# Fitting a minibinder to an ArsR/SmtB transcription factor

The surface covered by the binder was a largely helical, hydrophobic patch edged with charged residues, formed by a stretch near the start of the target chain and another near its end. The target was an ArsR/SmtB family transcription factor from Nocardiopsis, and the binder a 66-residue helical miniprotein. Every structure and binding outcome described here came from prediction, and none was measured.

Target sequence: MDRTHLDERSDEAVSGRPSSPGAEPAYSPERADDIASLLKAAADPTRLRLLHAIATAPGGQAYVQDLVATLEVSQPTASHHLRKLLDAGLLERRREGKRSWYSLSTDRGSALRDLLGLSDTST

Starting binder: SSELEKIIRYGLAILSAIIEAKARESGGNVEKYKKYKKAFVDHAKKSDSPDDIFDFLIELVKKIRQ

From the binder's first helix, I7, Y10 and I14 lay along the target helix running through A32, A36 and L39. From its third helix, F54 and L57 also met target L39, while D51 formed a salt bridge with target R31. Each candidate below carried one or more swaps in the binder and was compared with the incumbent, the best design up to that point.

## 1. D51E

D51E was expected to make no real difference to binding. Like the aspartate, the glutamate lay against target R31 and formed a salt bridge with it. The flexible arginine could presumably accommodate an acid one methylene longer. The starting design remained the incumbent.

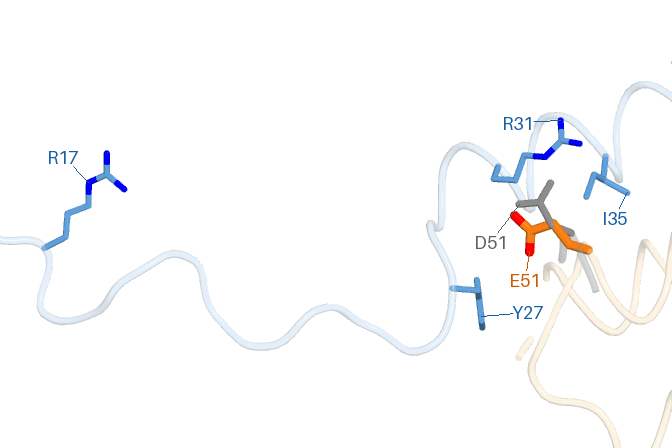
D51E near target Y27, R31 and I35, with the old side chain in gray, the new one in orange and target residues in blue. In every panel, a dashed line is a polar contact in that particular model; the description keeps to bonds found in a majority of the models.

## 2. E3K + D51E + L57F

Together, E3K + D51E + L57F were expected to hurt badly. The candidate had no reliable placement on the target. In the incumbent, binder E3 had touched target A32, and binder L57 had rested on target L39 and L115. Since D51E was harmless alone, suspicion fell on the charge reversal or the bulkier ring, without distinguishing between them.

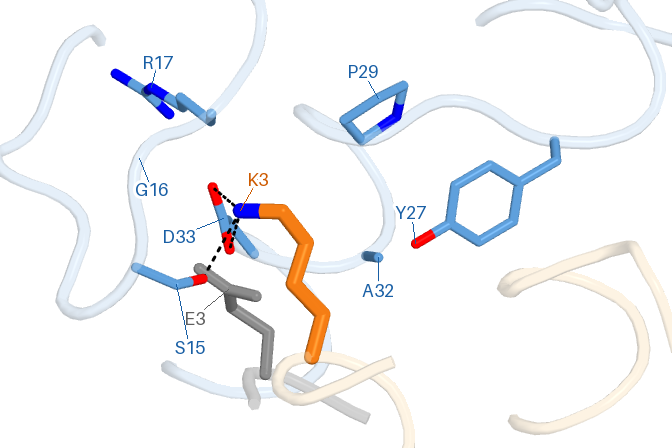
E3K beside target P29, A32 and D33.

## 3. A21Y

A21Y was expected to hurt considerably. Neither alanine nor tyrosine kept a steady contact with the target, although binder R65 lost its hydrogen bond to the backbone of target L116. The local contacts did not explain so large a penalty, and the alanine stayed.

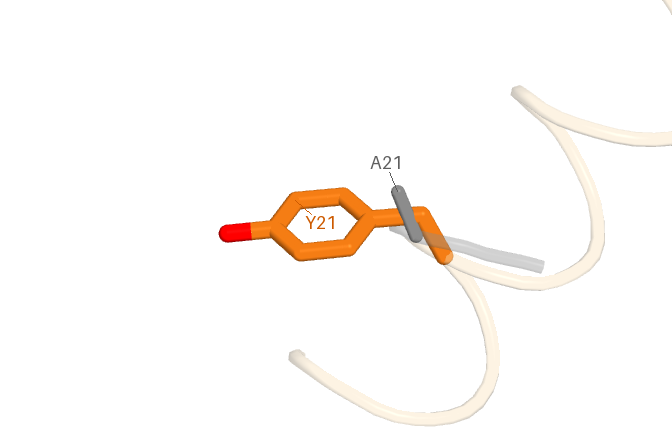
A21Y, with no target residue close enough to draw.

## 4. L4M + D48L + P50Y

With L4M + D48L + P50Y, the expectation was a heavy loss. The methionine gave up the leucine's contact with target Y27, which binder position 48 only grazed before and after. The tyrosine met target Y27 and A32 as the proline had, but binder E3 and I7 both lost A32. The start of the first helix may have been displaced, though no single swap could be blamed.

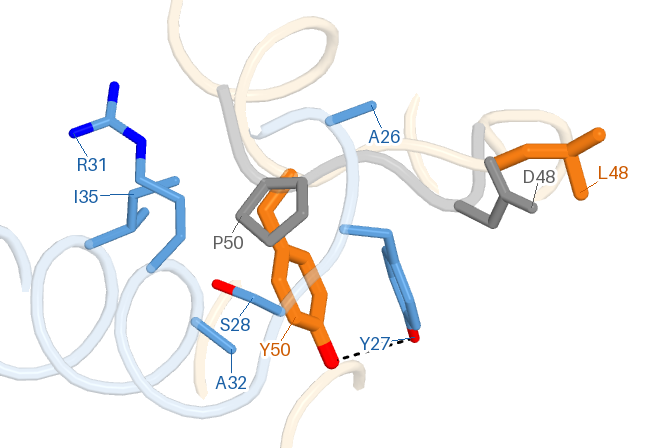
P50Y and D48L near target Y27, R31 and A32.

## 5. S1T

S1T was expected neither to help nor to hurt. The terminal serine had only brushed target Y27, and the threonine made no lasting contact. This end of the chain apparently contributed little, and the swap was not kept.

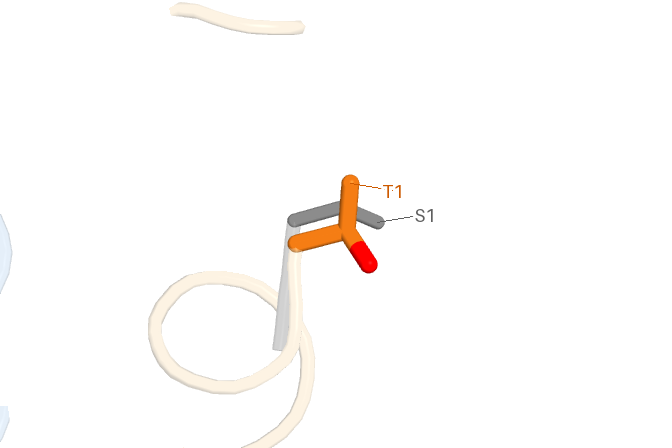
S1T, with no target residue within drawing range.

## 6. E3D + D48E + F54W

The combination E3D + D48E + F54W was expected to do serious harm. No credible bound arrangement emerged. The acidic swaps preserved charge near target A32 and Y27, whereas F54W enlarged a ring seated among target I35, L39 and A111. Crowding by the indole was a plausible cause, but it was not tested alone.

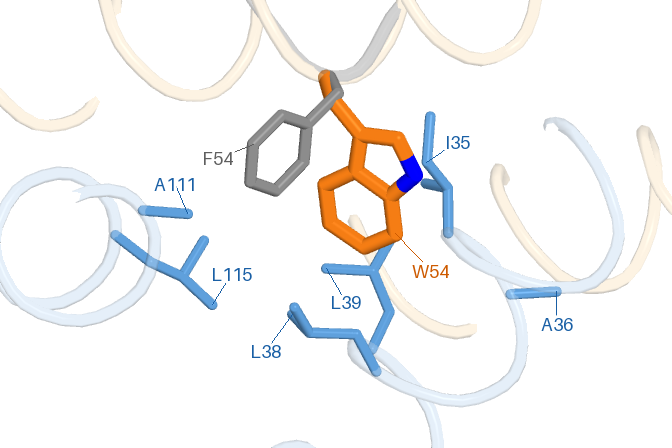
F54W, laid onto the earlier design's pose, among target I35, L39, A111 and L115.

## 7. I14F

I14F was expected to help. The phenylalanine kept the isoleucine's contacts with target L39, A42, A43 and L115 and also reached target L48. Its neighbours adjusted: binder I18 gained target L48, binder Y10 traded target A43 for A36, and binder I7 lost target L39.

The longer, flat side chain probably filled this hydrophobic hollow more completely, burying extra nonpolar surface with no polar group to satisfy. This candidate became the incumbent.

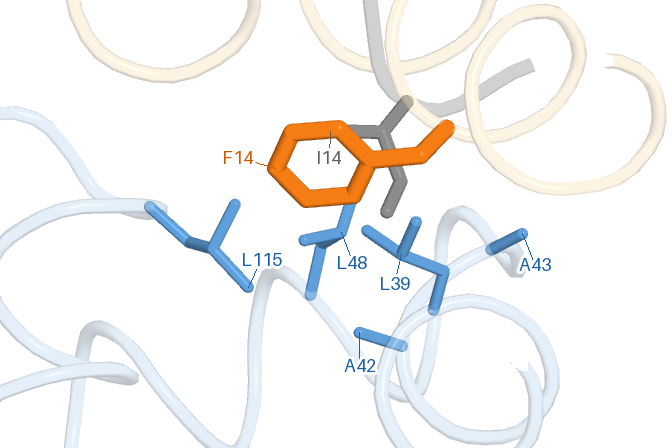
I14F among target L39, A42, A43, L48 and L115.

## 8. I7H + Y10F + F14T

A steep loss was expected from I7H + Y10F + F14T. The binder could not be placed with confidence. All these positions had faced the same target helix, with binder I7 on A32, I35 and A36, and binder Y10 on A36, L39 and K40. Histidine added polarity, phenylalanine lacked the tyrosine's hydroxyl, and threonine likely left the hollow at target L48 underfilled. Their separate costs were unknown.

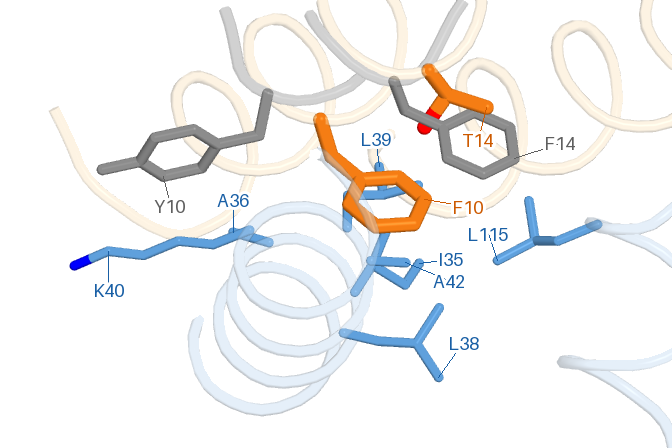
Y10F and F14T, laid onto the earlier design's pose, near target A36, L39, K40 and L115.

## 9. D51E

On the incumbent carrying F14, D51E was expected to leave binding much as it was. The salt bridge to target R31 survived, although the side chain no longer nestled against the arginine and binder R65 slipped off target G117. The charge pairing seemed to matter more than the acid's length. The incumbent kept its aspartate.

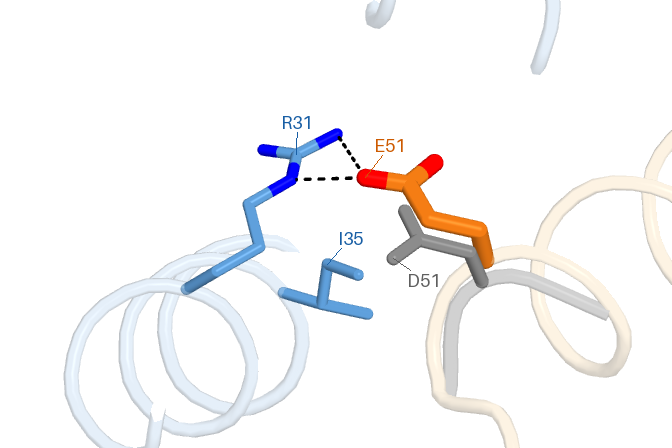
D51E beside target R31 and I35.

## 10. P50Y + I58M + Q66N

P50Y + I58M + Q66N was expected to hurt substantially. The tyrosine retained target Y27 and A32, the methionine added target L115 to the existing contact with D114, and binder position 66 stayed clear of the interface. However, binder F54 lost target A111, L57 lost target L115, and R65 lost target G117. The third helix may have sat less snugly, for reasons that could not be pinned on one swap.

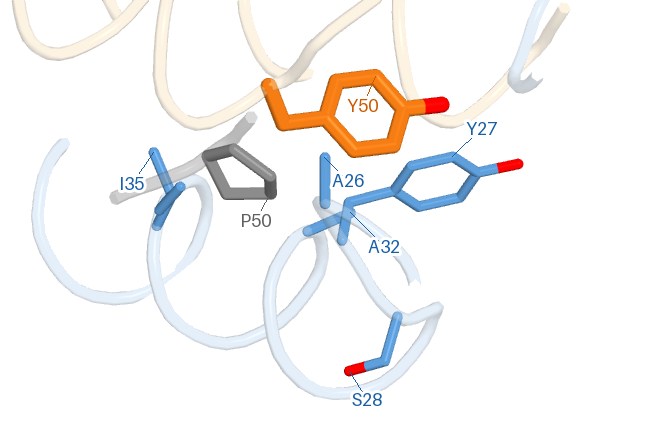
P50Y near target Y27, A32 and I35.

## 11. Y10L + D51N + V61F

Binding was expected to suffer greatly under Y10L + D51N + V61F. The prediction offered no dependable complex. The swaps removed a ring from target A36, L39 and K40, neutralized the partner of target R31, and added bulk where valine had skimmed target D114 to G117. Any of these could have contributed.

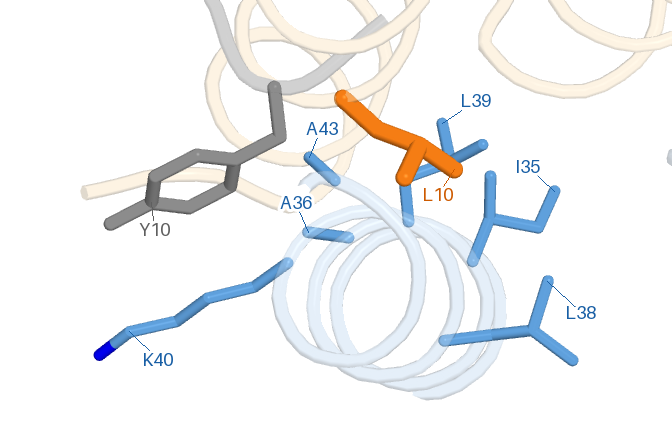
Y10L, laid onto the earlier design's pose, near target A36, L39 and K40.

## 12. S2P

No appreciable change was expected from S2P. Neither residue held a contact with the target. Proline disrupts the middle of a helix but is often accepted in its first turn, which may explain the tolerance. The incumbent stood.

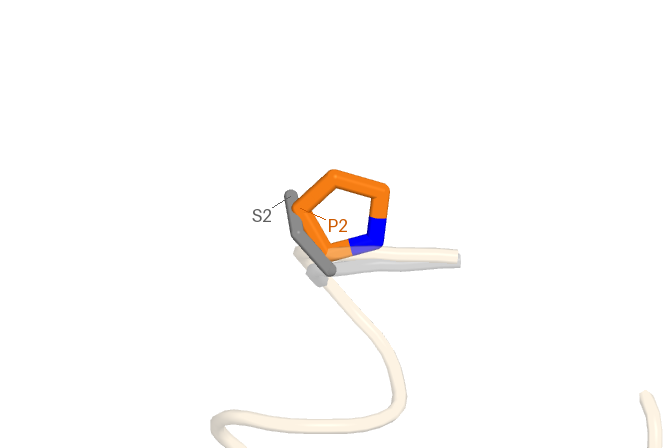
S2P, with no target residue near enough to show.

## 13. I8R

I8R was expected to be roughly neutral. Binder position 8 had no stable target contact before or after, which probably left room for a charge. Elsewhere, binder A17 reached target L48, while binder E3 came near the like charge of target D33. The swap was not carried forward.

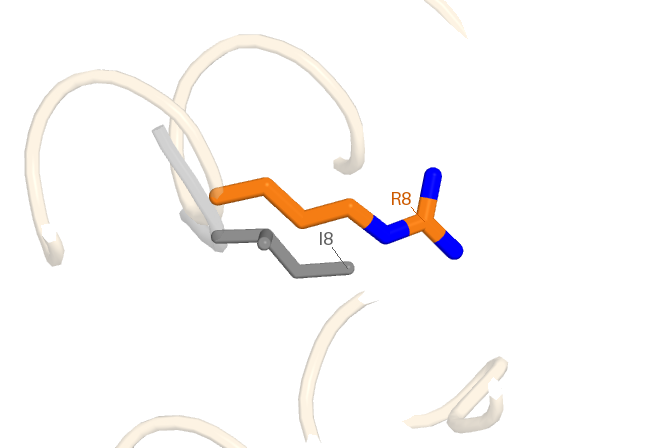
I8R, with no target residue close enough to appear.

## 14. P50L

For P50L, the expected effect was negligible. The leucine kept target Y27 and A32 and added R31. Binder K6 gained a salt bridge to target D33 and a contact with A36, and the backbone of binder S47 formed a hydrogen bond to target Y27. These additions around the rim brought no predicted advantage, so the proline remained.

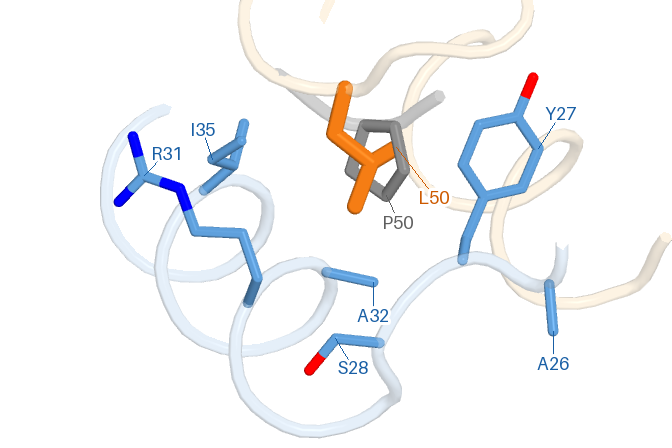
P50L beside target Y27, R31 and A32.

## 15. S1L + F14I + S49L

S1L + F14I + S49L was expected to hurt severely. No trustworthy binding mode was found. Restoring isoleucine removed the ring that had reached target L48, but the starting design had docked with that same isoleucine. The leucines therefore probably contributed, although the serines they replaced had little or no contact with the target.

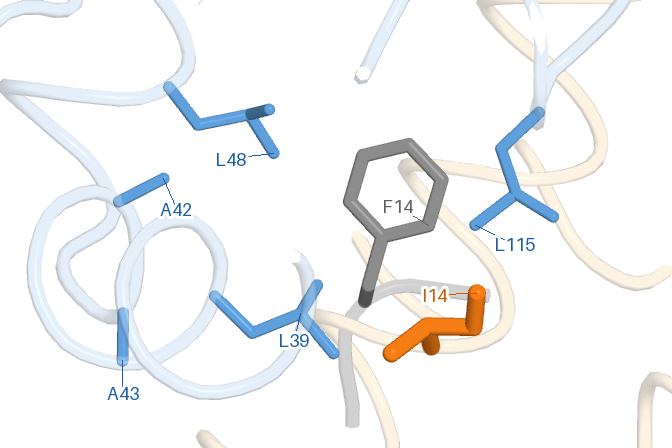
F14I among target L39, A42, A43, L48 and L115.

## 16. V61W

On its own, V61W was expected to hurt a great deal. Where valine had made only glancing contact, tryptophan pressed on target L115, L116 and G117 and formed a hydrogen bond to the backbone of L115. Meanwhile binder L57 lost target L115, and binder I18 lost target L48. The large ring may have propped the surfaces apart, gaining contacts at the edge at the expense of the centre.

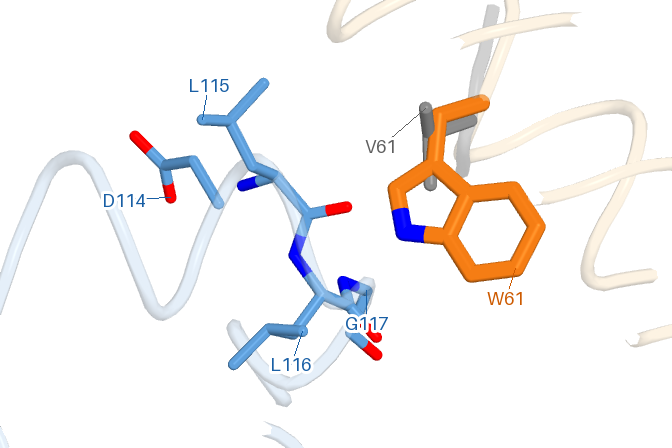
V61W against target D114, L115, L116 and G117.

## 17. I7W

A large penalty was expected for I7W. The candidate no longer docked convincingly. The isoleucine had fitted against target A32, I35 and A36, where the small alanines let the helices approach closely. An indole was probably too big for that gap, and the incumbent was unchanged.

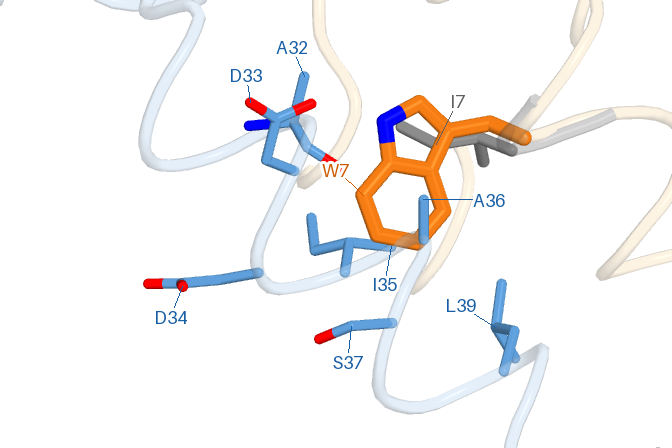
I7W, laid onto the earlier design's pose, near target A32, I35, A36 and L39.

## 18. K6W + Y10F + F54E

The swaps K6W + Y10F + F54E were expected to be very damaging. The binder's position became uncertain. Binder K6 had barely reached target A36, and binder Y10 had covered target A36, L39 and K40. Binder F54 had been surrounded by target I35, L38, L39, A111 and L115. Burying a carboxylate there seemed the likeliest problem, though the other swaps were not cleared.

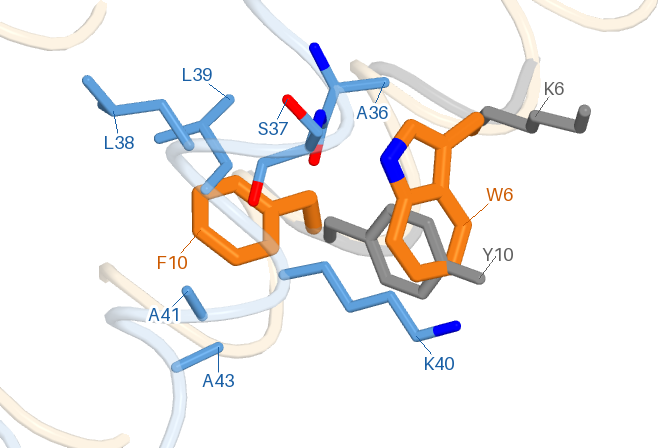
Y10F and K6W, laid onto the earlier design's pose, near target A36, L39 and K40.

## 19. I7V + I18Y + D51E

I7V + I18Y + D51E was expected to help. The smaller valine retained target A32, I35 and A36, the tyrosine kept target L48 and extended to L116, and the glutamate preserved the salt bridge with target R31. Binder E3 moved from target A32 to P29.

Because D51E had been neutral alone, the gain probably came from a closer fit at position 7, broader coverage at position 18, or both. All these swaps were carried forward.

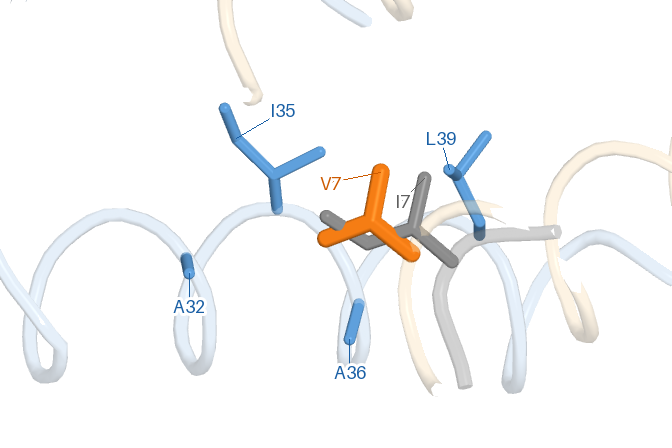
I7V beside target A32, I35, A36 and L39.

## The resulting design

The best design combined I7V + I14F + I18Y + D51E and was predicted to bind better than the start, with a confidently modelled interface. Its first helix also reached target P45 through binder A17, E20 and A21, although binder R24 sat near the like charge of target R49.

Final binder: SSELEKVIRYGLAFLSAYIEAKARESGGNVEKYKKYKKAFVDHAKKSDSPEDIFDFLIELVKKIRQ

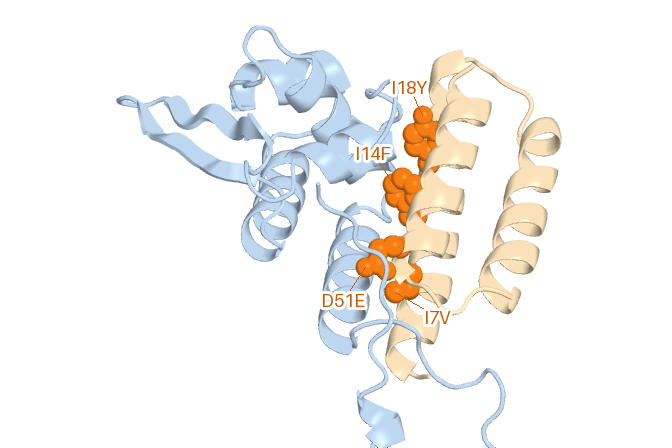
The whole final complex, with the target in pale blue, the binder in pale orange and the side chains that differ from the start as orange spheres.

## What this target wants

The predictions favored a hydrophobic centre built around target L39 and L115. The clearest preference was for phenylalanine over isoleucine at binder position 14, reaching target L48. Binder Y10, F54 and L57 completed that centre, and every candidate that altered them fared much worse, though always with other swaps present.

Around the centre, the favored design had a compact aliphatic residue at binder position 7, facing the target's alanines, and a tyrosine at 18 spanning target L48 and L116. Either acid served at binder position 51, opposite target R31. Binder positions 1, 2, 8 and 50 each tolerated a swap without gaining from it.

The predictions argued against tryptophan at binder positions 7 and 61 and tyrosine at 21. Less directly, they disfavored tyrosine at 50 and polar or charged replacements in the hydrophobic centre. Added bulk appeared useful where the target had room for it and the central packing stayed intact.